# Fitting an antibody to a ribosomal subunit interface protein

The surface this antibody Fv covers, on a bacterial ribosomal subunit interface protein, is a stretch of beta sheet with a neighbouring helix, a loop and the C-terminal tail. Charged side chains sit there among leucines and valines. Every structure and binding outcome below comes from computation, and none is an experimental finding.

Target sequence: MQVQINTDKNIKGGVPLSNHVQALLETRLHRYRDRLTRIEAHLSDENGHKSGSGGDDKRCVMEARPRGLHPLAVTHVAGNLDQALTGACEKLERLLESTLSQLDDPRGKPLENFD

Starting antibody: VH: QVQLVQSGAEVKKPGSSVKVSCKASGGSLSRHYMGWVRQAPGQGLEWVGSVFVEINKANYARKFQGRVTITADKSSNIAYMELTSLRFEDTAVYYCARGLTRTLDDPAYTLYIGYGVWGQGTTVTVSS VL: QSALTQPPSASGSPGQSVTISCTGTYNDVKDLNYVSWYQQHAGKVPKLMIFEVSKRPSGVPDRFSGSKSGNTASLTVSGLQAEDEADYYCSSEVSGTTTYVFGGGTKLTVL

Co-folded model of the target and the binder:
């Protein structure tokens, strides 16, 4: 399982942040390490150039690449980077559980709404 | 209903650059791949690259690596493809196309590279 | 030469079934888990007919079906009609990458 971390210009990135995100994903998603080829995390600050308080929104988008499936994605917004990251990771964990359990038990796939 | 409208035809000289735009109406690009596919006269379809619009992250066919830049502006709902160092062989119709997306539990979704909506195409002619 | 090989042409009479093949020629496209099929009439934009091997988008007739076996995907057009005369392209994601490839195309002629 390969992990990649990207940030927008409003977020101070670097090796410490990348190591933190990698450790979190490897810990929380350990049971899926053989089912995933890649996870990409994107961190952004939705209010990054505003000087006011009370509106700093951090966004985390995670894209996971399961073996034999199309990519899956989640988005989480929170008041700080750590909360955005943790919330996105929790959503991805639930999404992987539901998606991969249906693949492992392939009783008739229902028609799905595509956009 | 989503529609993709591309910028107009271009005539370019070898060594120059072209930037094609693709504007969506009737739906968002944010949770989709946007692909670029070209077709030279009398030839088949050739994938150039794509961008995951939500995070503006692009991937390119190896043939175009280093000469192509694909971007998106999710606030304006426009995707772009720029091709540099143009050659005669780059003469083609360039299509943008939106990949399918299945929403599971918001904000969770599945991204597909299969292209369900296509722009009208932009003819790029490279001649001296 | 494309990493996905299609026959250059196929033909059939109205009412018959025609199958168009798409074979992965590199190890990294042989899985064919993400195969899509596109129809293109002369002078028109391509239309998605099949995605994820066998799924049909809304509005595509059920006489278009997709399958795979080994490193070969297949599009079957049953109950062939005159309007099915078009070019057909398969496509796939390249395994271990985030890139995409088209087959060379098959011209389907209705006799």
């Amino acid at each position: 399982m390969q992990v990649q971390i990207n940030t927008d210009k409003n977020i101070k990135g670097g090796v410490p942040l990348s190591n933190h995100v990698q450790a979190l994903l490897e810990t929380r998603l350990h049971r899926y390490r053989d089912r995933l080829t890649r996870i990409e995390a994107h961190l952004s600050d939705e209010n990054g150039h505003k000087s006011g308080s009370g509106g700093d929104d951090k966004r985390c988008v995670m894209e996971a690449r399961p073996r034999g499936l199309h990519p899956l994605a989640v988005t989480h917004v929170a008041g700080n980077l750590d909360q955005a990251l943790t919330g996105a990771c929790e959503k991805l964990e639930r999404l992987l559980e539901s998606t991969l359990s249906q693949l492992d038990d392939p009783r008739g796939k229902p028609l799905e709404n595509f956009d | 209903q989503v529609q993709l409208v591309q910028s107009g035809a271009e005539v370019k000289k070898p060594g120059s650059s072209v930037k094609v735009s693709c504007k969506a109406s009737g739906g968002s690009l944010s949770r989709h791949y946007m692909g670029w596919v070209r077709q030279a006269p009398g030839q088949g379809l050739e994938w150039v690259g794509s961008v995951f619009v939500e995070i503006n992250k692009a991937n390119y066919a190896r043939k175009f690596q280093g000469r192509v830049t694909i971007t998106a502006d999710k606030s304006s709902n426009i995707a772009y493809m720029e091709l540099t160092s143009l050659r005669f062989e780059d003469t083609a119709v360039y299509y943008c196309a939106r990949g399918l997306t299945r929403t599971l539990d918001d904000p969770a979704y599945t991204l597909y590279i299969g292209y369900g909506v296509w722009g009208q195409g932009t003819t790029v002619t490279v001649s001296s | 030469q494309s990493a996905l090989t299609q026959p250059p042409s196929a033909s059939g009479s109205p009412g018959q079934s025609v199958t168009i093949s798409c074979t992965g020629t590199y190890n990294d496209v042989k899985d064919l888990n993400y195969v899509s099929w596109y129809q293109q009439h002369a002078g028109k934009v391509p239309k998605l007919m099949i995605f994820e091997v066998s799924k049909r988008p809304s509005g595509v007739p059920d006489r278009f079906s997709g399958s795979k076996s080994g490193n070969t995907a297949s599009l079957t057009v049953s109950g062939l009609q005159a309007e099915d005369e078009a070019d057909y392209y398969c496509s796939s994601e390249v395994s271990g990458t985030t890139t995409y490839v088209f087959g060379g195309g098959t011209k389907l002629t209705v006799l």

Numbering is sequential along each chain. Binder residues are labelled heavy or light, and each design is compared with its parent, the best sequence up to that point.

## 1. Heavy T101P

We score heavy T101P, and the predicted verdict is strongly detrimental. In the parent, this CDR-H3 threonine makes a backbone-to-backbone hydrogen bond with the target's last residue, D115. The variant yields no reliable binding pose. Proline lacks an amide hydrogen and restricts the backbone, and either property could spoil that pairing. We keep threonine.

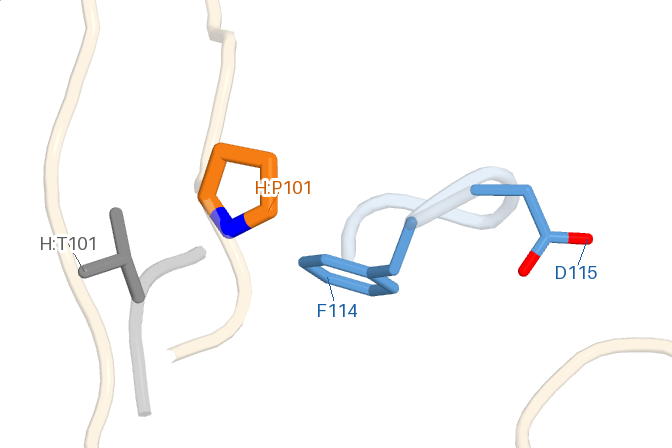
Heavy T101P with target F114 and D115, showing the old side chain in gray, the new one in orange and the target's residues in blue. Each close-up shows one of several predicted models, with close polar atoms joined by dashes; the text goes by what most predictions agree on, which may be fewer bonds.

## 2. Heavy T110Y

Predicted affinity for heavy T110Y goes up. Threonine at this CDR-H3 position rests against target L72. Tyrosine keeps that contact, extends to target H70 and the helix residues L95 and T99, and hydrogen-bonds to T99. A long ring with a polar tip seems well suited to bridging strand and helix. This design becomes the parent.

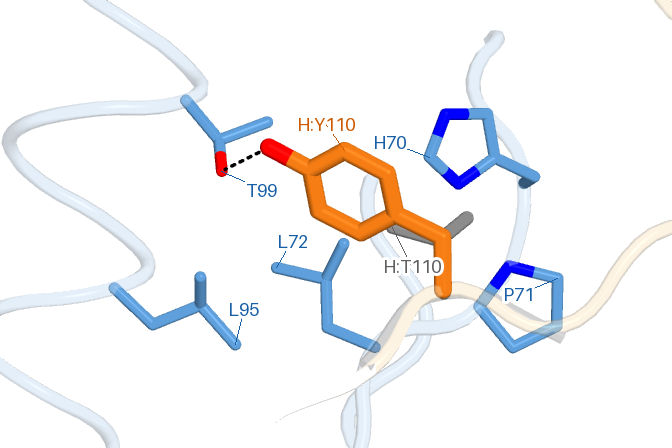
Heavy T110Y with target H70, L72, L95 and T99.

## 3. Heavy Y33I

For heavy Y33I, modelled binding falls far below the parent's. The CDR-H1 tyrosine hydrogen-bonds to target E63 and R65 and lies against P71. With isoleucine, the model cannot place the antibody with confidence. A shorter side chain without a hydroxyl probably leaves those charged residues short of a partner. Tyrosine stays.

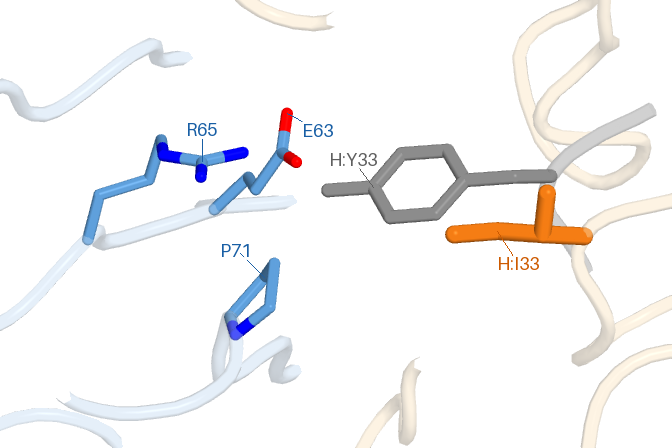
Heavy Y33I with target E63, R65 and P71.

## 4. Heavy E54D

Heavy E54D scores as beneficial to predicted binding. Both acids at this CDR-H2 position form a salt bridge with target R59 and touch V61, so the differences lie elsewhere. Heavy I55 gains a backbone hydrogen bond to target N6 and packing against E63, heavy R102 reaches target L111, and heavy R31 no longer sits near the like charge of target R59. The shorter acid may let the loop settle better. We carry it forward.

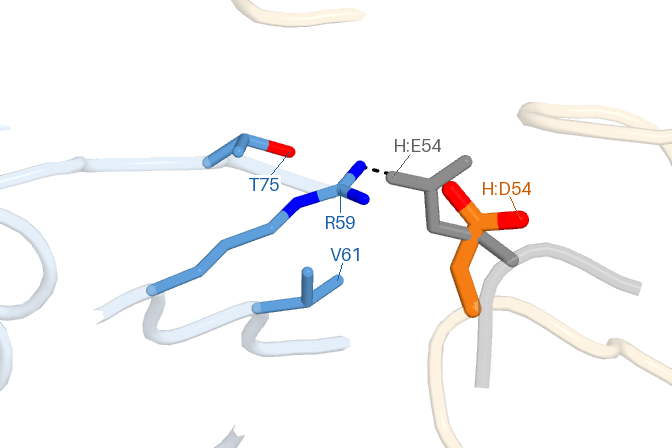
Heavy E54D with target R59, V61 and T75.

## 5. Heavy F52Y

Predicted affinity for heavy F52Y drops sharply. The parent's CDR-H2 phenylalanine sits against target E63, whereas the tyrosine variant has no dependable pose to inspect. There may be no room for an added hydroxyl where the ring meets the sheet. We keep phenylalanine.

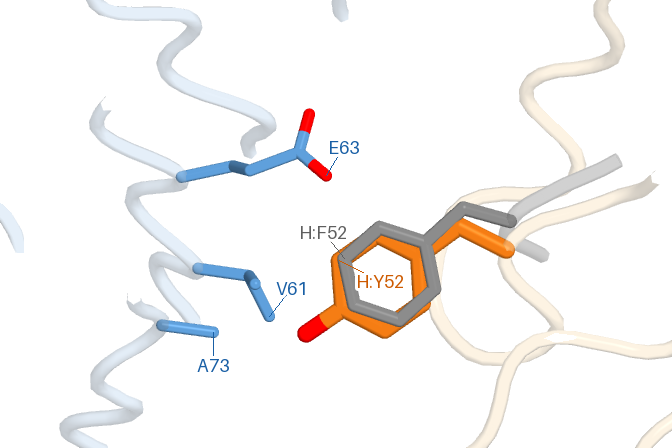
Heavy F52Y with target V61, E63 and A73.

## 6. Heavy D54S

With heavy D54S, computed binding shows a large loss relative to the parent. Aspartate pairs with target R59 and touches V61, but serine gives no convincing complex. Since both acids support a pose, the missing negative charge is a plausible cause. Aspartate remains.

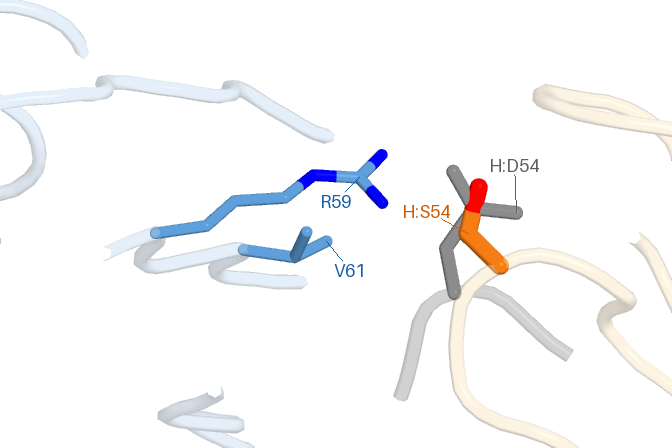
Heavy D54S with target R59 and V61.

## 7. Heavy L104Y

The computed verdict on heavy L104Y is strongly unfavorable. This CDR-H3 leucine only grazes target L95, while tyrosine packs against it and hydrogen-bonds to S98. Elsewhere, however, light E93 loses its salt bridge to target R65 and heavy R102 leaves target L111. The bulky ring may win its local contacts by shifting the rest of the interface. Leucine stays.

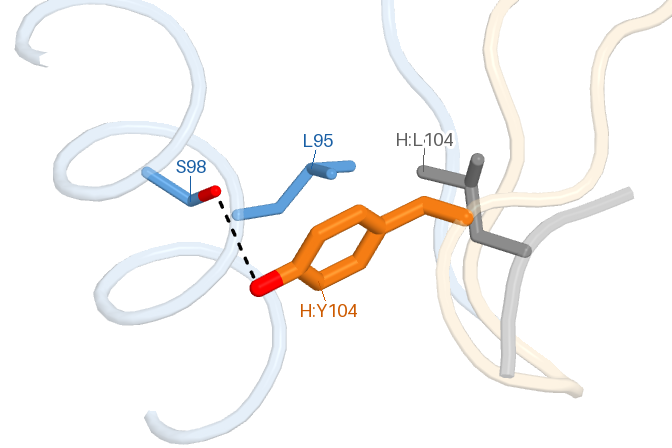
Heavy L104Y with target L95 and S98.

## 8. Heavy K57A

Predicted affinity for heavy K57A goes down. The CDR-H2 lysine packs against target E40 and forms a salt bridge with it, though it also lies near the positive R38. Alanine hardly reaches E40. Despite some new contacts, the hydrogen bond from heavy I55 to target N6 and the salt bridge from light E93 to target R65 both disappear. A methyl group is probably too little to support this edge of the site, and we keep lysine.

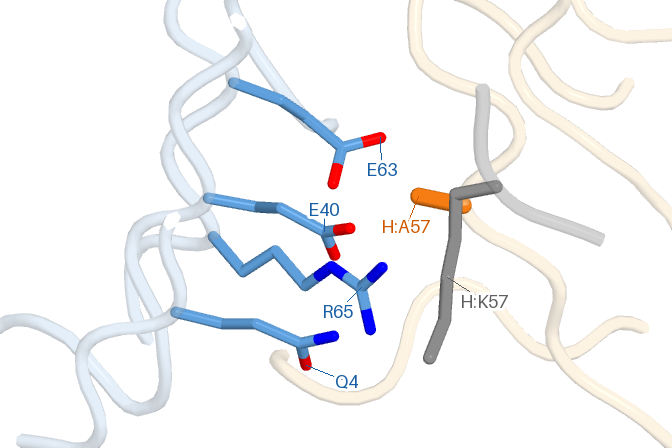
Heavy K57A with target Q4, E40, E63 and R65.

## 9. Heavy Y110L

Modelled binding for heavy Y110L is much weaker than the parent's. Leucine still touches target H70 and L72, but gives up tyrosine's contacts with target L95, T99 and L111, including the hydrogen bond to T99. Like the original threonine, it falls short of the helix, which suggests that reach and a polar tip matter here. Tyrosine is retained.

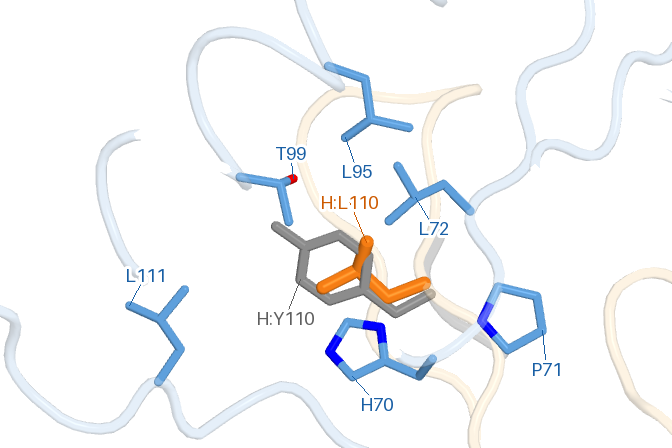
Heavy Y110L with target H70, L72, L95, T99 and L111.

## 10. Heavy P107D and light T98N

Scored together, heavy P107D and light T98N are predicted to be beneficial. In CDR-H3, proline simply rests on target K91. Aspartate adds a salt bridge to that lysine and a backbone hydrogen bond with target T75. In CDR-L3, threonine lies against target R65, while asparagine hydrogen-bonds to it and touches R38. Light Y100 also gains a hydrogen bond to target R65, although heavy D54 loses its salt bridge to target R59.

Both substitutions offer polar partners to basic residues, but we cannot divide the credit between them. Both enter the parent.

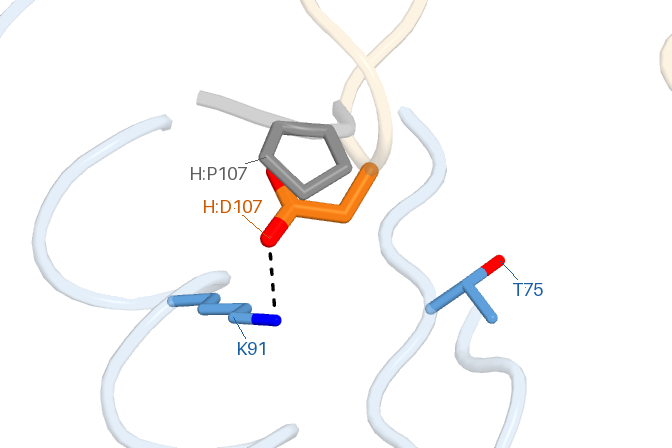
Heavy P107D with target T75 and K91.

## 11. Heavy Y33W

Predicted affinity for heavy Y33W falls steeply. In this parent, tyrosine hydrogen-bonds to target E63 and packs against E63 and P71. Tryptophan merely brushes E63 and R65, and neighbouring heavy F52 and I55 lose contacts too. Taken with the isoleucine result, this suggests that the site needs tyrosine's particular shape and hydroxyl, so it stays.

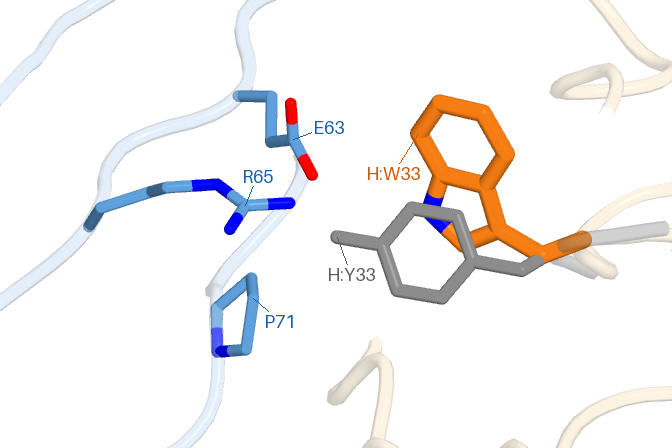
Heavy Y33W with target E63, R65 and P71.

## 12. Light Y34S

For light Y34S, computed binding is about level with the parent's. The CDR-L1 tyrosine touches target L69 and hydrogen-bonds to its backbone, while serine makes no lasting contact. New packing elsewhere, including light N33 against target G68 and heavy R102 against target F114, may compensate. With no clear gain, the parent is unchanged.

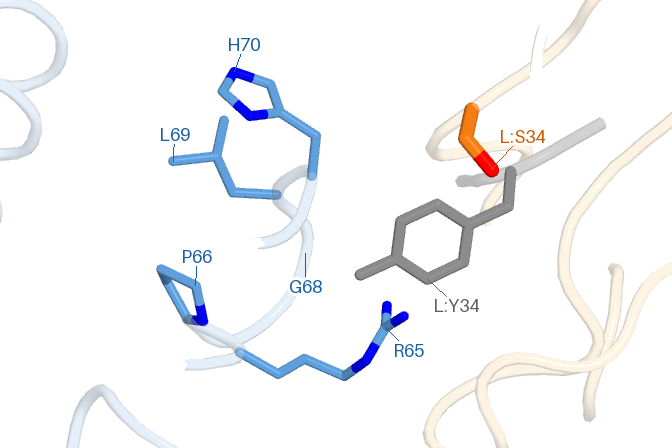
Light Y34S with target R65, G68, L69 and H70.

## 13. Heavy K57T

Heavy K57T scores as roughly inconsequential for predicted binding. By this point the lysine touches target E40 without a salt bridge. Threonine preserves that packing and adds a hydrogen bond to target N6. Alongside the earlier alanine result, this suggests that contact with E40 matters more than positive charge. We stay with lysine.

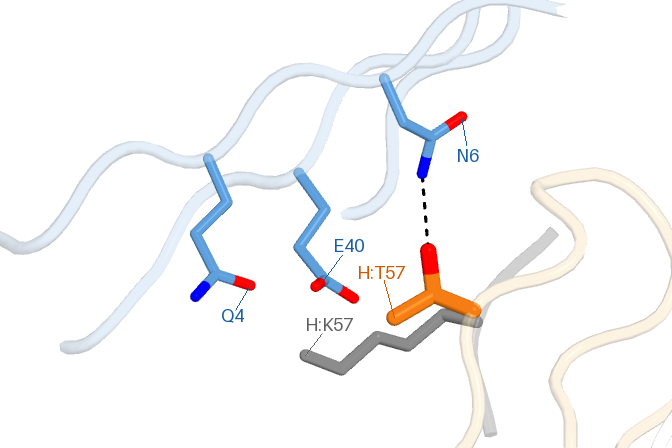
Heavy K57T with target Q4, N6 and E40.

## 14. Heavy D107H

Predicted affinity for heavy D107H stays about the same. Histidine keeps aspartate's backbone hydrogen bond with target T75 and its packing against K91, and replaces the salt bridge to K91 with a hydrogen bond. A negative charge therefore appears optional here. The parent keeps aspartate.

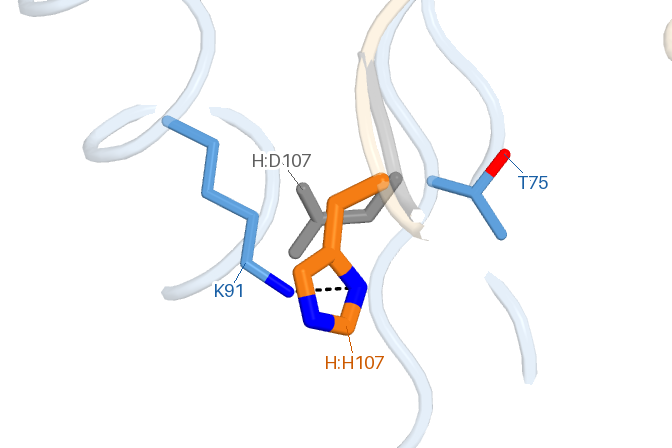
Heavy D107H with target T75 and K91.

## What this target wants

The best sequence is design 10, carrying heavy E54D, P107D and T110Y plus light T98N. It has a confidently modelled interface and is predicted to bind far better than the starting antibody.

Final antibody: VH: QVQLVQSGAEVKKPGSSVKVSCKASGGSLSRHYMGWVRQAPGQGLEWVGSVFVDINKANYARKFQGRVTITADKSSNIAYMELTSLRFEDTAVYYCARGLTRTLDDDAYYLYIGYGVWGQGTTVTVSS VL: QSALTQPPSASGSPGQSVTISCTGTYNDVKDLNYVSWYQQHAGKVPKLMIFEVSKRPSGVPDRFSGSKSGNTASLTVSGLQAEDEADYYCSSEVSGTNTYVFGGGTKLTVL

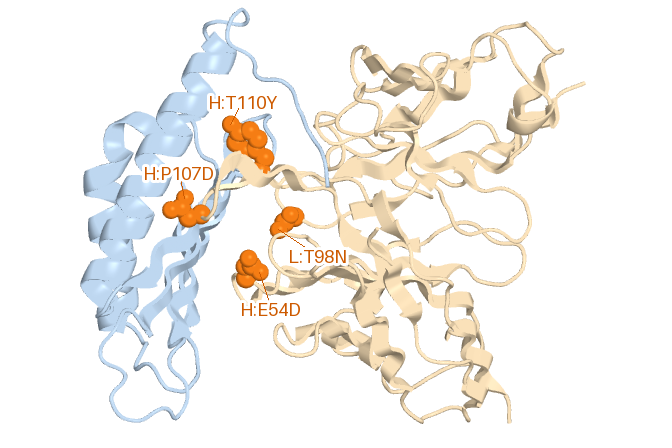
The final complex, with the target in pale blue, the antibody in pale orange and the substituted side chains as orange spheres.

The predictions favor a CDR-H3 that pairs with the target's backbone: heavy T101 with target D115, and heavy 107, 109 and 111 with target T75, A73 and P71. They favor tyrosine at heavy 110 to reach the helix, and accept either aspartate or histidine at heavy 107, facing target K91.

On the sheet, they favor tyrosine at heavy 33 and phenylalanine at heavy 52, both against target E63. Aspartate is the best residue tried at heavy 54, although its salt bridge is absent from the final model. Heavy 57 seems to need enough side chain to touch target E40. Light E93, N98 and Y100 provide polar partners for target R65, while the ring at light 34 appears dispensable.

The predictions argue against proline at heavy 101, tyrosine at heavy 52 or 104, isoleucine or tryptophan at heavy 33, serine at heavy 54, alanine at heavy 57 and shorter side chains at heavy 110. They favor new contacts that leave the surrounding interface largely intact.